An arginine on a helix, offering both a charged tip and a long hydrocarbon stem, marks the binding site on this target, a sulfhydryl oxidase from Agaricomycetes fungi. The binder is a 68-residue miniprotein that meets it with two helices. Every structure and binding outcome here comes from computation, not from experiment.

Target sequence: MAALASGAPRVAPTTPATPAPTPEYPEHCPPDVERLGRSTWTFLHTTAAYFPDRPSPTQRANMLMLLRALPTLYPCGHCADHLGSEMATHPPDVSSRAALSRWLCERHNEVNERLGKERFDCGLRSLDERWKDGPNDGSCG

Starting binder: DIKDELSEEQLEVMKEYAQVLKGEDDIEELKKIFIMIMKNEGFEDKLKTEEDTDKIFEVFLELIEEAR

This is the structural model for those sequences.
Amino acid sequence: MAALASGAPRVAPTTPATPAPTPEYPEHCPPDVERLGRSTWTFLHTTAAYFPDRPSPTQRANMLMLLRALPTLYPCGHCADHLGSEMATHPPDVSSRAALSRWLCERHNEVNERLGKERFDCGLRSLDERWKDGPNDGSCG
Amino acid sequence: DIKDELSEEQLEVMKEYAQVLKGEDDIEELKKIFIMIMKNEGFEDKLKTEEDTDKIFEVFLELIEEAR
């Protein structure tokens, strides 16, 4: 399980148009590991979605530095060790926006499988809809 | 020997950067990025003098060539 294992949205059964949402984690309290993980996945996927299609050498190096640094700083040591191991087995592909987005999606899906969650479609159109553009109906603005 | 300047583990790290930089042939730009990488990875104690920096940078350039 990668250090970002709990970053996938918490899978609770979604009740359609519910009058009362599930209780939220109080805003004044520090994030737990699941809340931190979701924010981390959101940050990484968004960063990948806006990565250049043809990144400069500096942009490629910076992205790799960010990804290599993350497991050394992440506040769940077990999660951090696992993320580092996953990256050694599947080195990040920072050659393009499409490659990075797909790489990240595949790592996220490995985590989802361990948690019994559904896999995301790693096609670039699906990733861009989820993390960059929103659906074509304009409901996100 | 050039290999003795960096440990086996440090060489493996620098090989990863060489893979992502293998398409760049601007030596001045590569040297700036190399210094940034060394500092960020915590290897800057290997860059005590300009001569040391140049020796290790040449190792990095060899890693880039091997990646091509």

## Round 1: Y17V and E29S

Y17, on the binder's first helix, rests against target L64, M65 and R68, while E29, on the second, hydrogen-bonds to target T58. The pair of substitutions is predicted to be deleterious. The variant cannot be placed reliably, and either shortened side chain could be responsible.

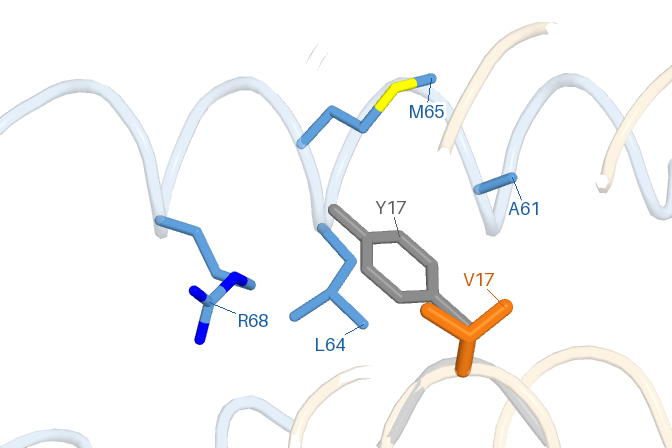
Y17V overlaid on the earlier pose near A61, L64, M65 and R68, with the old side chain gray, the new one orange and target residues blue. In every panel, a dashed line is a polar contact in that particular model; a bond that most other predictions lack is treated as absent in the text.

## Round 2: V20A

Binder V20, in the first helix, touches target R60, L64 and V94, and makes a backbone hydrogen bond with R60. Predicted affinity decreases, and the pose becomes uncertain. Alanine keeps the backbone, so the missing methyl groups probably matter.

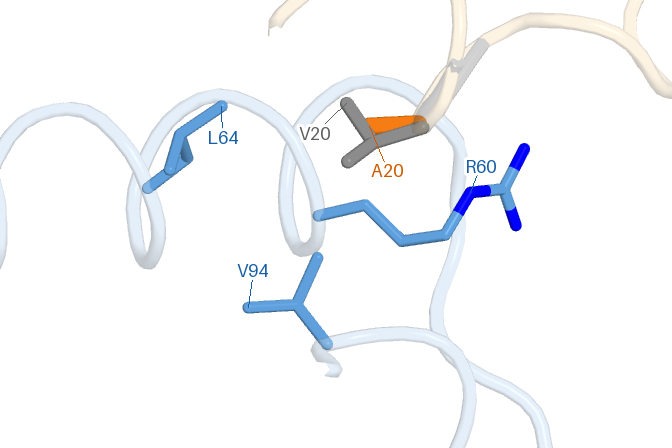
V20A overlaid on the earlier pose near R60, L64 and V94.

## Round 3: Y17A

This substitution removes the ring lying against target L64, M65 and R68. The result is a predicted loss, with no dependable pose. A methyl group likely cannot cover the nonpolar surface that tyrosine spans.

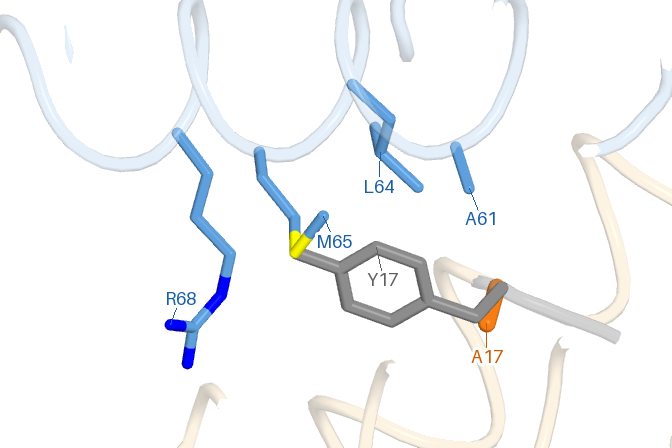
Y17A with target A61, L64, M65 and R68.

## Round 4: L21F and E29V

Binder L21 contacts target P57 from the first helix, and E29 bonds to T58. The variant scores below the best design so far, still the starting sequence. Its placement is unresolved; crowding by phenylalanine and the lost hydrogen bond are both possible causes.

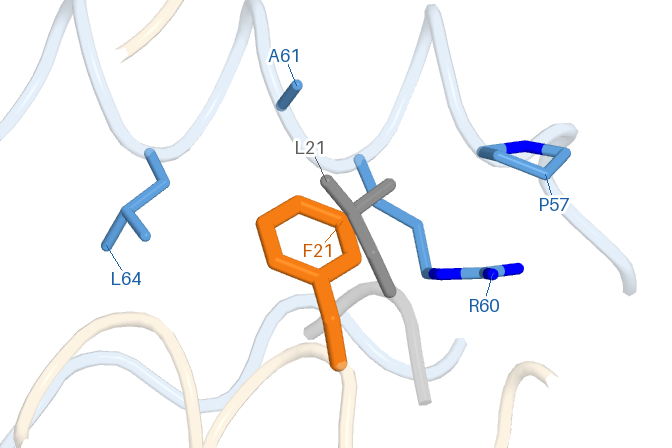
L21F with target P57, R60, A61 and L64.

## Round 5: V13L and Y17K

V13, on the binder's first helix, shares target R68 with Y17. Changing both lowers predicted affinity and leaves no trustworthy pose. Lysine trades the ring for a positive charge near an arginine, though the leucine may also contribute.

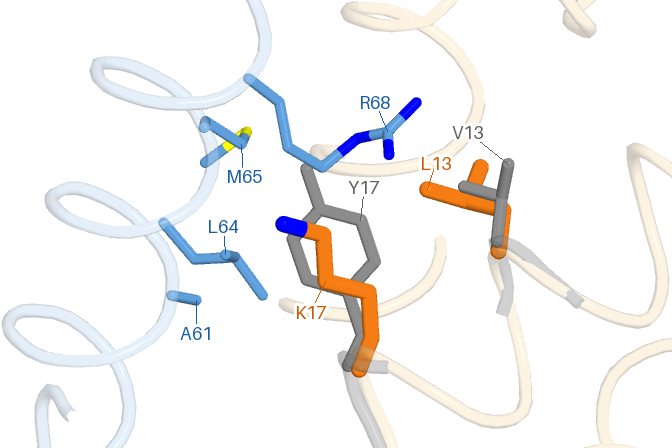
Y17K and V13L overlaid on the earlier pose near A61, L64, M65 and R68.

## Round 6: E29Y and E41Y

On the binder's second helix, E29 bonds to target T58 and E41 forms a salt bridge with R68. The two tyrosines together bring a predicted loss. No clear binding mode emerges, so the effects of added bulk and lost charge cannot be separated.

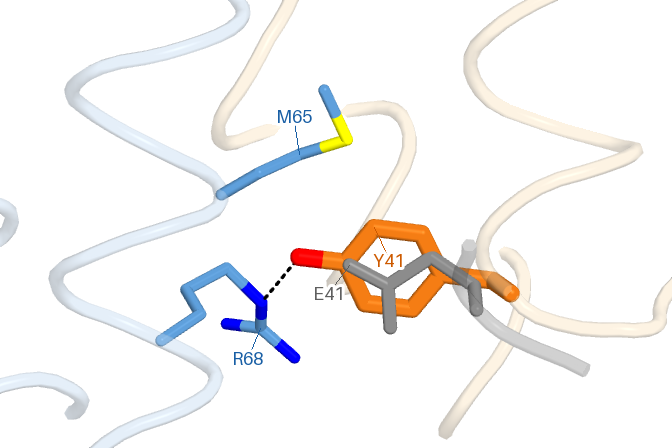
E41Y with target M65 and R68.

## Round 7: E16L

Binder E16, in the first helix, also forms a salt bridge with target R68. Predicted affinity increases greatly, making this the best design so far. Leucine now lies against R68. Exposed salt bridges often contribute little because water competes for both charges, so covering the arginine's stem may be worth more, especially with E41 available to pair with its tip.

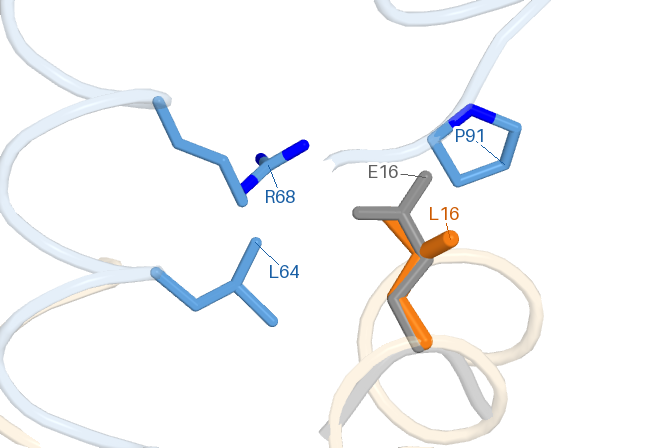
E16L with target L64, R68 and P91.

## Round 8: L21I and G23D

Binder L21 touches target P57, while G23, in the loop between the helices, has no lasting contact. The combination is predicted to be beneficial, and both substitutions are kept. I21 stays on P57, and D23 forms a salt bridge with R60. Binder V20 gains packing against R60, while L16 loses its R68 contact. The new charge pair is a plausible cause, but isoleucine may share the credit.

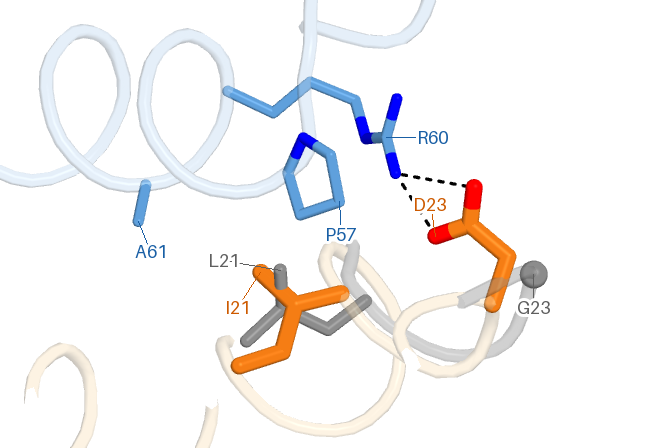
L21I and G23D with target P57, R60 and A61.

## Round 9: Y17D and V20L

Binder Y17 covers target L64, M65 and R68, and V20 sits against R60 and V94. This variant scores far below the best design so far, with no reliable pose. Aspartate puts a charge on a largely nonpolar patch, which could explain the result whether or not leucine fits.

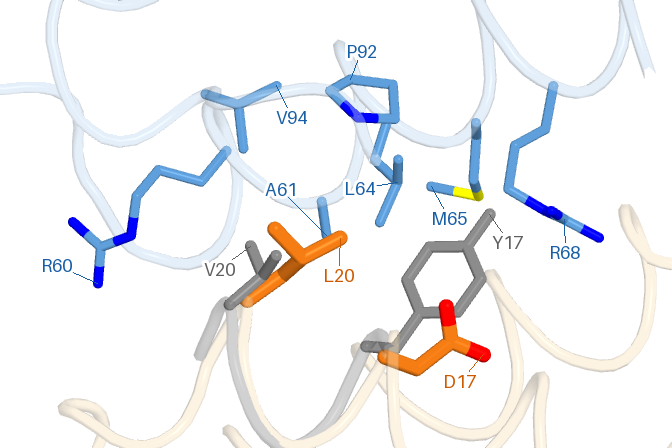
V20L and Y17D overlaid on the earlier pose near R60, A61, L64, M65, R68, P92 and V94.

## Round 10: V13T

Binder V13 makes a nonpolar contact with target R68. Threonine, similar in shape, is predicted to be deleterious. Its hydroxyl hydrogen-bonds to R68, but that may not repay the cost of shedding water and giving up a methyl group.

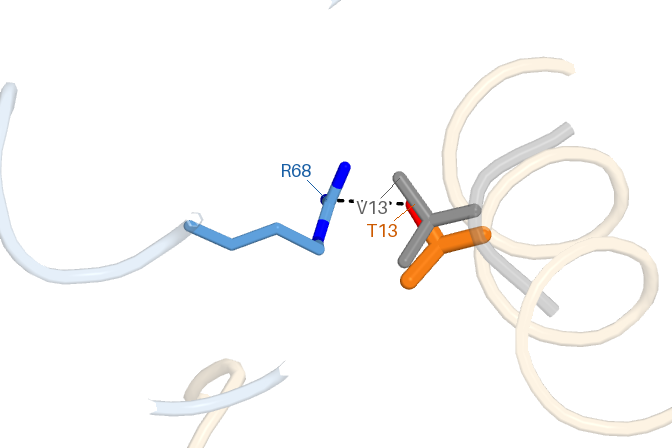
V13T with target R68.

## Round 11: I21F and E24Q

Binder I21 and loop residue E24 both lean on target P57. A large predicted loss follows, and the binder's position is uncertain. Both variants with phenylalanine at 21 fare poorly, hinting at limited room, although neither tests it alone.

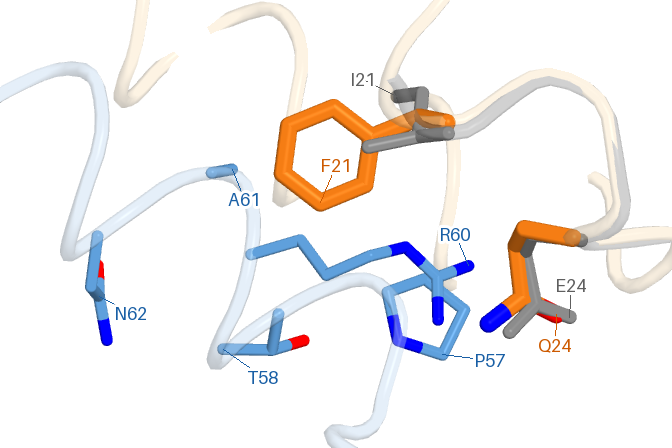
I21F and E24Q overlaid on the earlier pose near P57, T58, R60, A61 and N62.

## Round 12: Y17Q and E41L

These substitutions replace the binder's ring on target L64, M65 and R68 and its salt bridge to R68. Predicted affinity decreases sharply, and no pose is convincing. Removing nonpolar cover and a charge partner together probably leaves R68 poorly held.

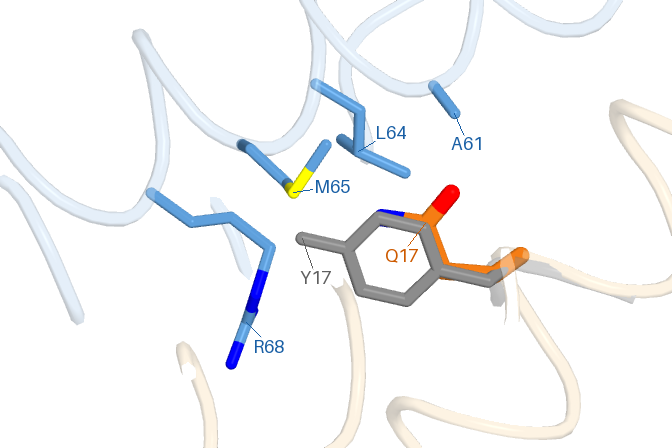
Y17Q overlaid on the earlier pose near A61, L64, M65 and R68.

## Round 13: V13T and M36K

Binder V13 touches target R68, and M36, on the second helix, touches M65. The pair scores above the best design so far and is carried forward. T13 again bonds to R68, K36 remains against M65, and binder I33 loses contact with P57. Since V13T alone was a predicted loss on the same background, lysine likely supplies the gain, though the contacts do not show how.

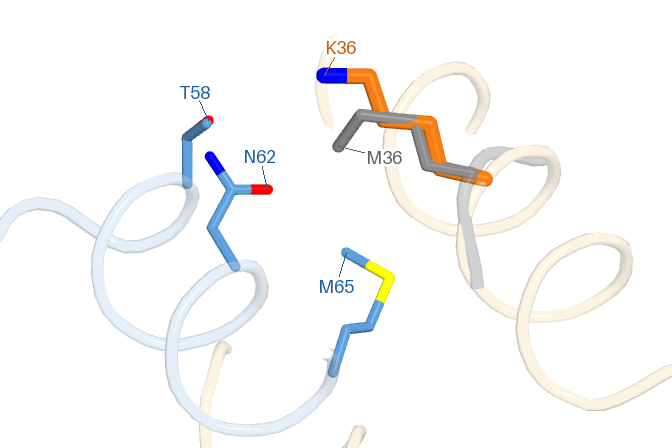
M36K with target T58, N62 and M65.

## Round 14: Y17S

Serine retains a hydroxyl but drops the binder's ring from target L64, M65 and R68. It is predicted to be strongly deleterious, and the complex has no well-defined arrangement. As with alanine, the likely problem is lost nonpolar surface.

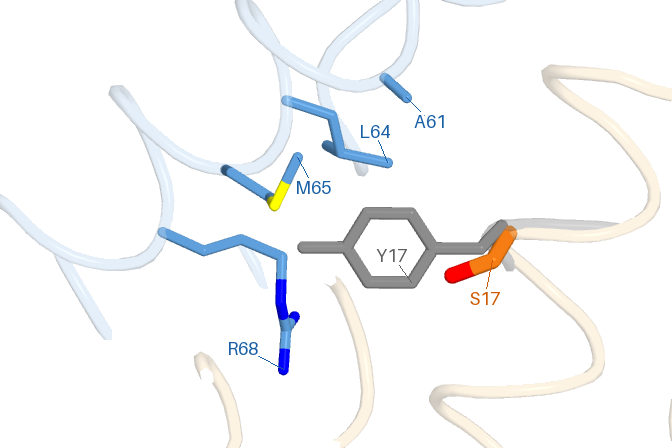
Y17S overlaid on the earlier pose near A61, L64, M65 and R68.

## Round 15: I33L and K46L

Binder I33, on the second helix, now rests on target T58, while loop residue K46 makes no regular contact. Together the leucines give a predicted gain, and both are retained. L33 stays on T58, and L46 remains unengaged. Nearby, binder K36 gains a hydrogen bond to target N62, and I37 meets M65. The second helix may be better seated, but neither substitution is tested alone.

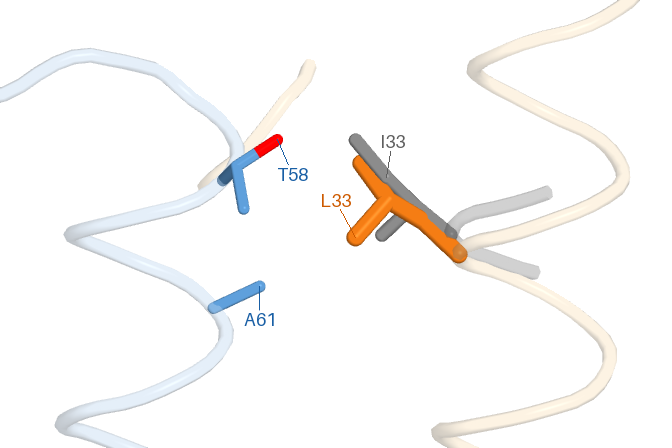
I33L with target T58 and A61.

## Round 16: L33I and N40R

From the binder's second helix, L33 contacts target T58 and N40 contacts M65. The variant scores far below the best design so far. I33 now touches target P91, and R40 bonds to the P91 backbone while packing and forming a salt bridge with D93. Binder K36 loses its bond to N62. These different partners suggest a displaced binder, whose new bonds do not make up for those it leaves behind.

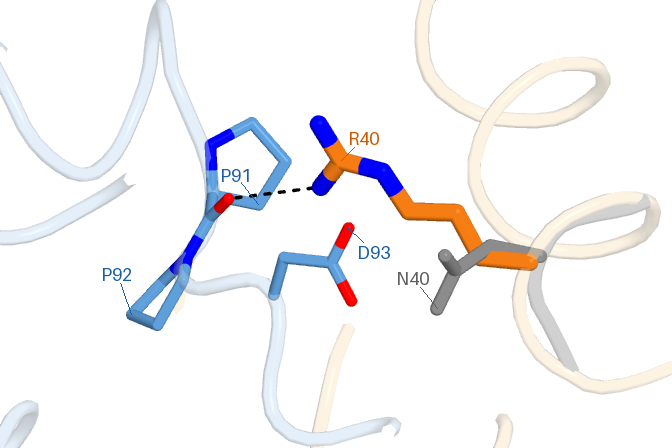
N40R near target P91, P92 and D93, with the old binder overlaid on the new pose.

## What this target wants

The best design overall comes from round 15 and carries V13T, E16L, L21I, G23D, I33L, M36K and K46L. It scores far above the start, and its interface is predicted with confidence.

Final binder: DIKDELSEEQLETMKLYAQVIKDEDDIEELKKLFIKIMKNEGFEDLLKTEEDTDKIFEVFLELIEEAR

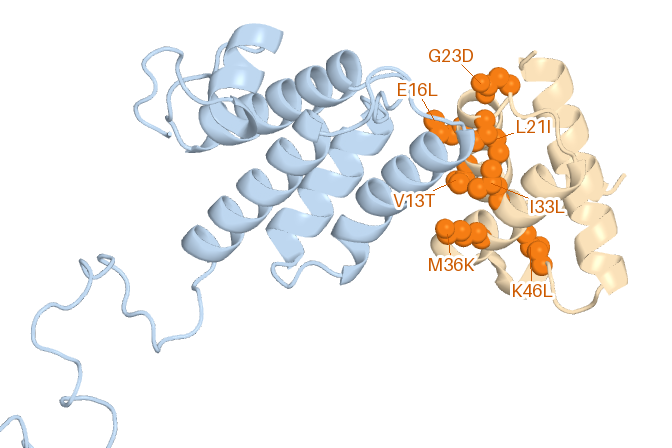
The final complex, with the target pale blue, the binder pale orange and side chains that differ from the start as orange spheres.

The predictions favor a nonpolar core on the binder's first helix: leucine at 16 against target L64 and R68, tyrosine at 17 across L64, M65 and R68, and valine at 20 against R60, L64 and V94. An aliphatic residue at 21 joins E24 on target P57. On the second helix, the favored design places L33 on target T58 and gathers K36, I37 and N40 around M65, with K36 also bonding to N62. Binder acids D23 and E41 pair with target R60 and R68, respectively.

The predictions argue against small or polar replacements for binder Y17 and against shrinking V20. Phenylalanine at 21, arginine at 40 and replacements for E29 or E41 also look unfavorable, though each appears only alongside another substitution. A new hydrogen bond or salt bridge does not by itself assure a predicted gain: the clearest single improvement comes from exchanging a salt bridge for nonpolar contact.